Interviewer: The target is a SPOR domain-containing protein from Bacillales, possibly just one domain of it. Its sequence is: MNAYTVMIETTPNKASAKKRFELLKSRHIHSRIATLHLDNQTYYSVQAGPFTQRKEALTQLDAIKKLGIRHAFITRNAQ

The starting binder is a 113-residue nanobody: EVQLVESGGGVVQPGGSLRLSCVASRIDLSGQLIAWYRQTPGNQRDWLATINGDGWRRYADSVKGRFTVSRDNAKNTVYLQMNSLRPEDTALYYCRDLLSDYWGQGTLVTVSS

Backbone model:
């Protein structure tokens, strides 16, 4: 089953990721912080989902972009 | 399909400069994690520099002070400015979008007398 994830913000600064997460929570947008290791650097990635339907991910993406996070995008993962 | 296209490679003498470009289609590079790598025959790709979505930049020790990564969101382009080039900088140079895992085809830089 395919899954869609909304990529909201990816940053080496954990405090910035936590701040973004708390903002989303205050706006009733569920998100999580994933840890990524890329080129010997740790990144904290604020993500919404996974969603099983692309339409759900697009709806969430629209809401996130309206908060001013215009670079957010959807990625597809197999599950 | 997403494409990243590198350009700006060429032949230059030691001490010279080149500016590489990484232009994207079908993906918006604003806010993305874009990195530059280089590869010589028979070796792994070496990470050189990363520009984060917020403009923070990180460099490998081997190029720090000589190479600068930058972004022009209006042109959907990331640049690698390479100064004080040395023969050991001769390589095929690639850009990569780290979060979507797309790579360009590479552009060749040759530093030779």
């Amino acid at each position: 089953m395919n899954a869609y994830t909304v990529m909201i913000e990816t940053t080496p600064n954990k405090a910035s990721a936590k701040k973004r997460f708390e903002l989303l929570k205050s706006r009733h947008i569920h998100s999580r912080i994933a840890t990524l290791h890329l080129d010997n650097q740790t990144y904290y990635s604020v993500q919404a989902g996974p969603f099983t339907q692309r339409k759900e991910a697009l709806t969430q993406l629209d809401a996130i972009k309206k908060l001013g996070i215009r670079h957010a995008f959807i990625t597809r993962n197999a599950q | 399909e997403v494409q990243l296209v590198e350009s700006g490679g060429g032949v230059v003498q030691p001490g010279g400069s080149l500016r590489l470009s990484c232009v994207a289609s079908r993906i918006d590079l604003s806010g993305q994690l874009i990195a530059w790598y280089r590869q010589t025959p028979g070796n792994q790709r070496d990470w050189l520099a990363t520009i984060n979505g917020d403009g923070w930049r990180r460099y490998a020790d081997s190029v720090k002070g000589r190479f600068t990564v930058s972004r022009d969101n209006a042109k959907n382009t990331v640049y690698l400015q390479m100064n004080s080039l040395r023969p050991e900088d001769t390589a095929l140079y690639y850009c990569r979008d780290l979060l979507s895992d797309y790579w360009g085809q590479g552009t060749l830089v040759t530093v030779s007398s």

Where do they meet?

Designer: The site spans target strand residues, including M7, T10, L38, Q41, Y43 and F73, and loop residues such as P12, D39 and H71. Numbering is sequential along each chain, without an antibody scheme.

In the binder's CDR1 loop, Q32 rests on target F73, and L33 on target T10 and Y43. In CDR2, W56 lies against target P12 and Q41, while R58 hydrogen-bonds to target Q41 and the backbone of D39. In CDR3, L98 meets target L38, and L99 meets target M7, T10 and F73. Framework residues Y37 and W47 contact target D39.

All structures, and all judgments of whether binding rises, falls or holds, are computed rather than measured. Each step mutates the best design so far, called the parent, and is compared with it.

Interviewer: Would G31S strengthen the binder's grip?

Designer: No, the predicted grip is far weaker. This CDR1 glycine only grazes target H71, and with serine the binder has no reliable placement. So faint a contact does not explain the loss, but glycine's backbone freedom may matter.

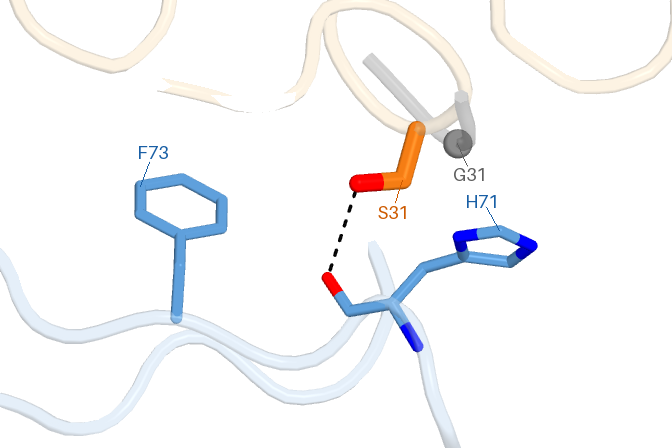
G31S near target H71 and F73, with the old side chain gray, the new one orange and target residues blue. Only one of the repeated predictions is pictured each time, with dashes for its possible hydrogen bonds; only those that persist from model to model count as bonds in the text.

Interviewer: Estimate whether L99F improves, impairs or maintains binding.

Designer: It is predicted to impair binding severely. The leucine fits against target M7, T10 and F73, whereas the mutant finds no convincing bound position. Phenylalanine is also hydrophobic, so its larger, rigid ring is the likely problem.

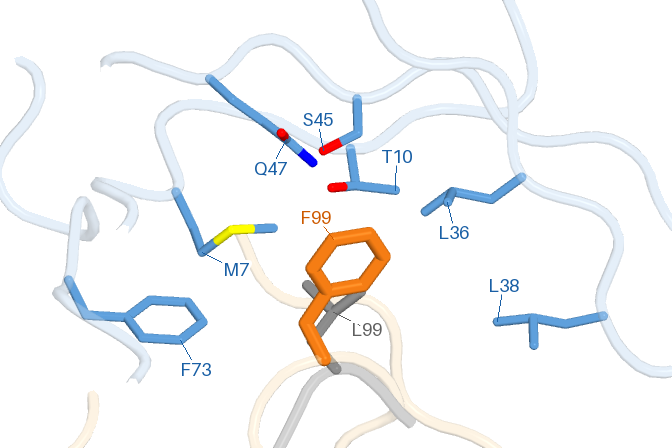
L99F among target residues including M7, T10 and F73.

Interviewer: Does L33N weaken or strengthen the grip?

Designer: It weakens the predicted grip greatly. Leucine covers target T10 and Y43, and with asparagine the binding arrangement becomes uncertain. A polar amide probably makes a poor partner for threonine's methyl group and tyrosine's ring.

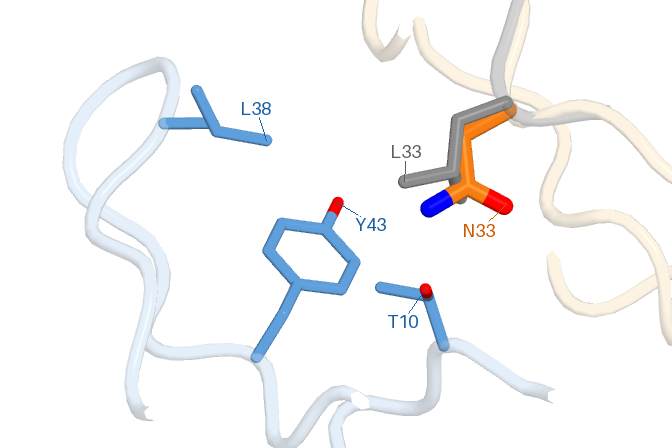
L33N laid onto the parent's pose, beside target T10, L38 and Y43.

Interviewer: Would Q32R strengthen binding?

Designer: Yes, predicted binding strengthens, and this mutant becomes the parent. Both glutamine and arginine lie against target F73. A positive charge can interact favorably with an aromatic ring, which may be why arginine gets more from the same partner.

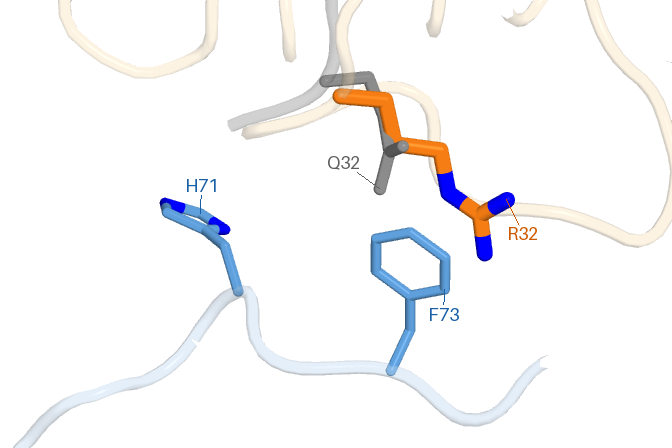
Q32R beside target H71 and F73.

Interviewer: With R32 carried forward, estimate the effect of G31V.

Designer: A large loss of binding is predicted. Glycine's faint touch on target H71 gives way to a complex that cannot be modelled with confidence. Valine branches close to the backbone and may restrict the shape of CDR1.

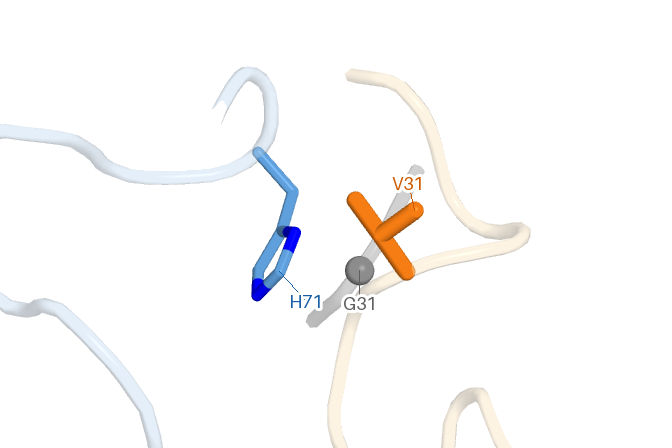
G31V beside target H71.

Interviewer: Does G31S weaken or strengthen the grip of this parent?

Designer: It weakens the predicted grip, though the drop is smaller than in the starting design. Serine now sits against target H71, which glycine hardly reaches. The closer contact apparently does not repay the cost of replacing glycine.

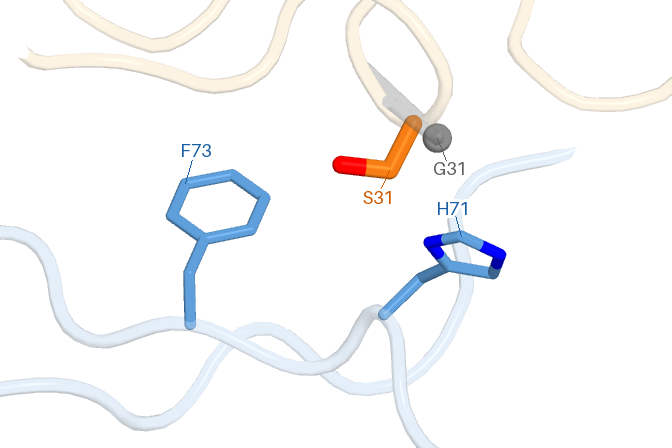
G31S beside target H71 and F73.

Interviewer: Would R58H tighten the hold?

Designer: No, the modelled hold loosens. In this parent, arginine hydrogen-bonds to the target backbone at D39 and N40, and both bonds to and leans on target Q41. Histidine merely brushes target P12 and Q41, and is probably too short to supply those bonds.

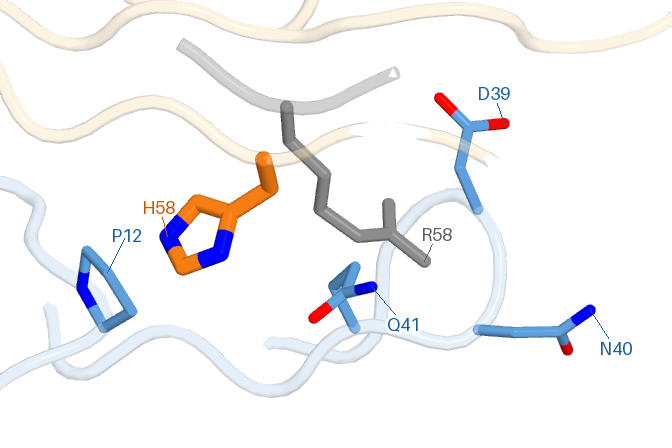
R58H with target P12, D39, N40 and Q41.

Interviewer: Is S100W likely to improve, impair or maintain binding?

Designer: It is expected to impair binding greatly. The CDR3 serine lightly touches target F73 and T75. Tryptophan makes no consistent contact, and neighboring binder L99 loses its packing against target T10 and F73. The bulky ring may push the loop out of position.

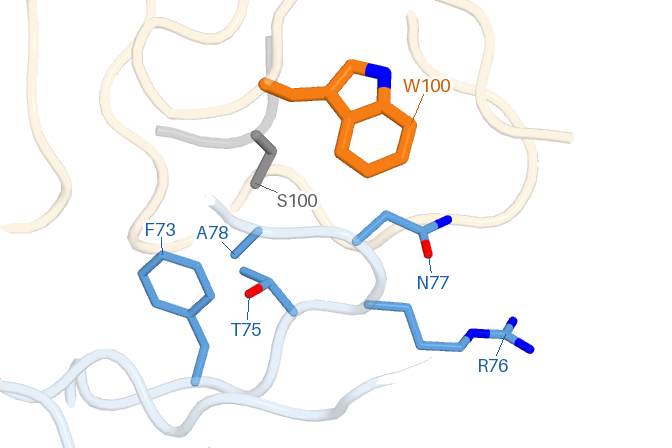
S100W with target F73, T75, R76, N77 and A78.

Interviewer: Which way does L33Q move the grip?

Designer: Sharply down, by prediction. Leucine rests on target Y43 in this parent, and the glutamine mutant has no dependable placement. A longer amide fares as poorly as asparagine, suggesting that this spot needs a nonpolar side chain.

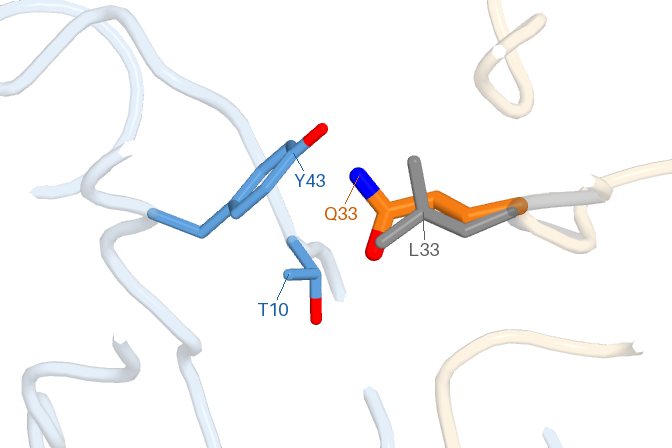
L33Q laid onto the parent's pose, beside target T10 and Y43.

Interviewer: Would R32W strengthen the grip?

Designer: No, the computed grip is much weaker. Arginine lies against target F73, but with tryptophan no trustworthy binding arrangement emerges. Aromatic rings can stack, yet this one may be too bulky, and it also gives up arginine's charge.

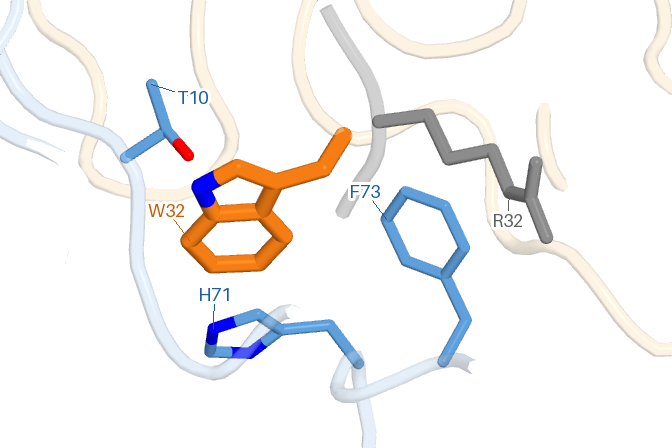
R32W with target T10, H71 and F73.

Interviewer: Estimate what G31P does to binding.

Designer: It impairs predicted binding severely, even though proline presses on target H71 where glycine only skims it. Proline locks its backbone into a narrow range of angles, so the result fits the idea that CDR1 needs freedom here.

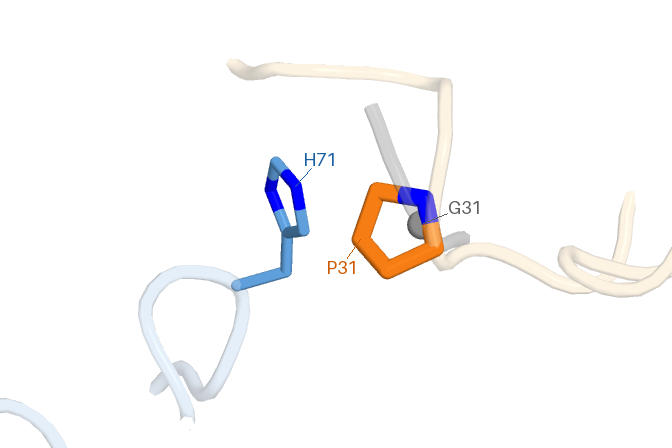
G31P beside target H71.

Interviewer: Does N52T weaken or strengthen the grip?

Designer: It strengthens the predicted grip, so T52 joins R32 in the parent. This CDR2 asparagine scarcely reaches target P12. Threonine settles against target Y43, and binder D54 gains a hydrogen bond to target T11. Threonine's methyl group may suit the ring and help position the loop for that bond.

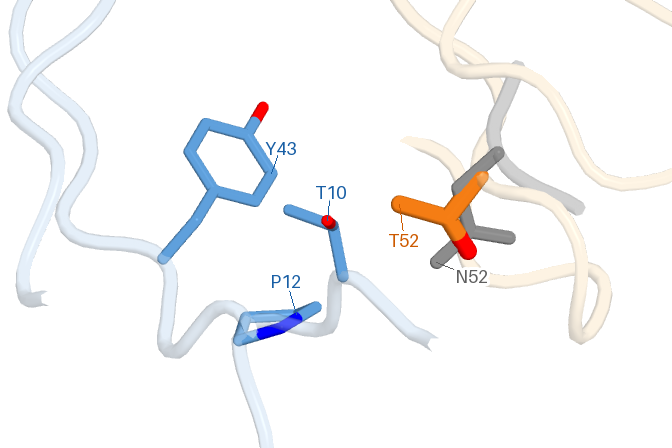
N52T with target T10, P12 and Y43.

Interviewer: Would L33F strengthen binding?

Designer: No, predicted binding falls steeply. Phenylalanine keeps leucine's partners, target T10 and Y43, but binder S30 loses contact with target H71. Binder D54 also loses its bond to target T11, although it escapes the nearby like charge of target E9. The larger ring seems to shift the surrounding interface.

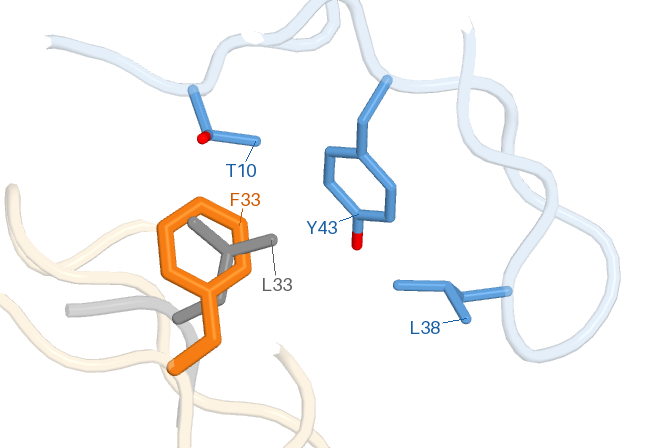
L33F with target T10, L38 and Y43.

Interviewer: Estimate whether S100L improves, impairs or maintains binding.

Designer: The prediction is that it impairs binding. Serine only skirts target F73, T75 and Q79, while leucine packs against the first two. That looks like useful hydrophobic contact, so the contacts do not explain the decline.

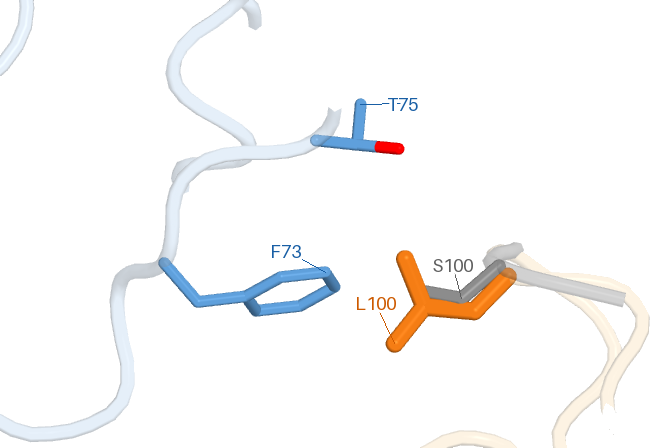
S100L beside target F73 and T75.

Interviewer: Does S100H weaken or strengthen the hold?

Designer: It weakens the modelled hold greatly. Serine's light contacts give way to none that persist, and binder L99 comes away from target M7 and F73. Binder T52 gains contact with target P12, apparently too little to compensate. As with tryptophan, the damage may come through disturbing L99.

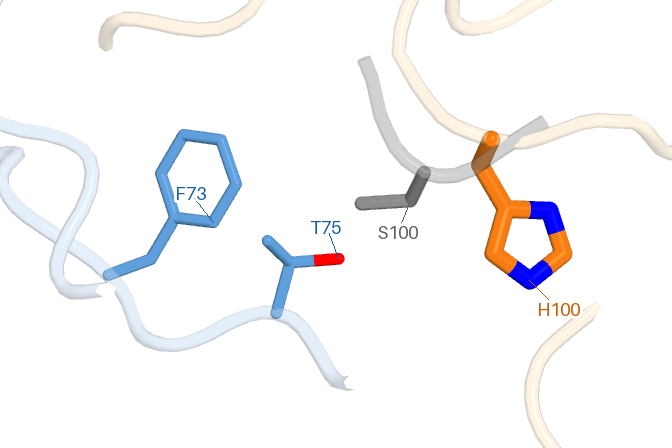
S100H beside target F73 and T75.

Interviewer: Would L98Q strengthen the grip?

Designer: No, predicted binding stays roughly where it is, and the parent keeps leucine. Both side chains lie against target L38. The mutation trades a hydrogen bond between this residue's backbone and target Q79 for one between glutamine and target D39, and the two may balance out.

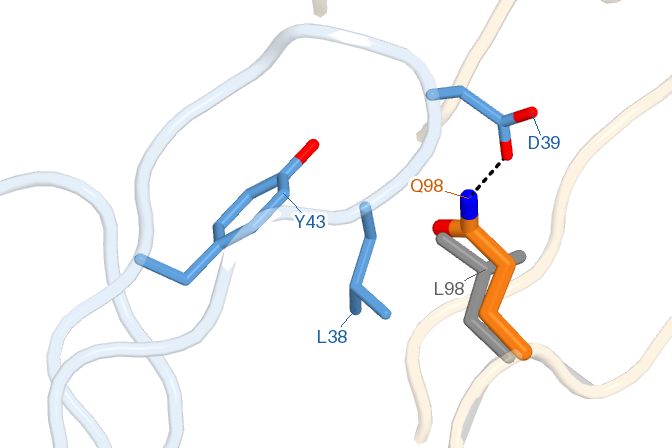
L98Q with target L38, D39 and Y43.

Interviewer: What is your estimate for G31L?

Designer: It is expected to impair binding. Leucine makes fuller contact with target H71 than glycine does, and binder D28 gains a hydrogen bond to that histidine. Again, the added contacts seem to be worth less than the flexibility lost.

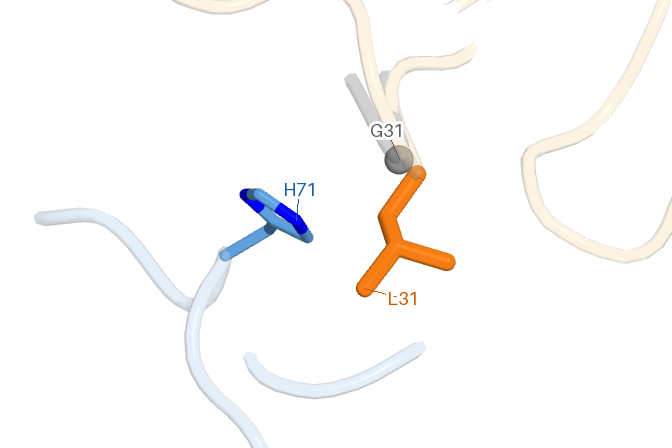
G31L beside target H71.

Interviewer: Does R58K weaken or strengthen the grip?

Designer: Neither, the predicted grip is essentially unchanged, and arginine stays. Lysine keeps the packing and hydrogen bond with target Q41, while the bond to the target backbone moves from D39 to N40. Binder W56 also gains contact with target Q41 and Y43. Either long, positively charged donor appears to serve.

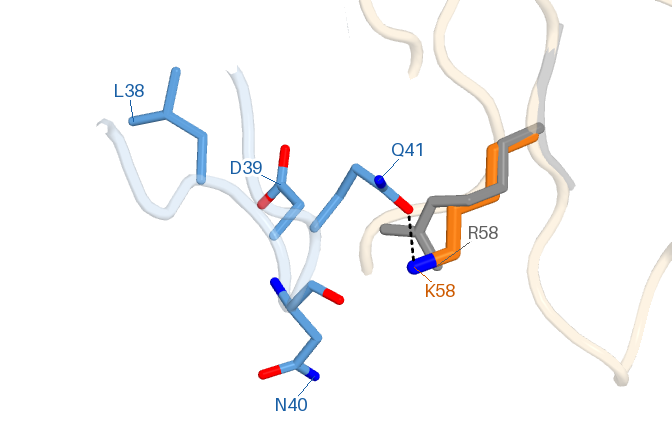
R58K with target L38, D39, N40 and Q41.

Interviewer: Which design comes out best overall?

Designer: The one carrying Q32R and N52T. It is predicted to bind far better than the start, with moderate confidence in the modelled interface. Its sequence is: EVQLVESGGGVVQPGGSLRLSCVASRIDLSGRLIAWYRQTPGNQRDWLATITGDGWRRYADSVKGRFTVSRDNAKNTVYLQMNSLRPEDTALYYCRDLLSDYWGQGTLVTVSS

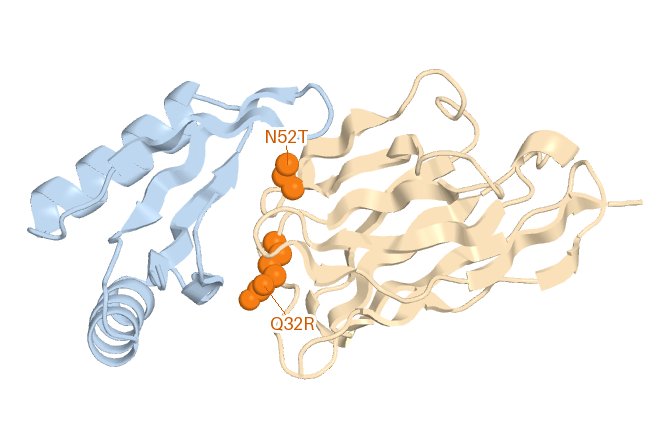
The whole final complex, with the target pale blue, the binder pale orange and the side chains from Q32R and N52T as orange spheres.

Interviewer: What does this target want from a binder?

Designer: The predictions favor closely fitted leucines at binder positions 33 and 99, the first on target T10 and Y43, the second on target M7, T10 and F73. Around them, they favor arginine at 32 against target F73 and threonine at 52 against target Y43, with binder D54 bonding to target T11.

The target's stretch from D39 to Q41 suits hydrogen-bond donors: arginine or lysine at binder 58, alongside the unvaried framework contacts from Y37 and W47. Binder 98 accepts leucine or glutamine against target L38.

The predictions argue against amides at binder 33, histidine at 58, and aromatic rings at 32, 33 and 99. They also favor keeping glycine at 31 and serine at 100, where every larger replacement tried lowers predicted binding, even when it touches more of the target.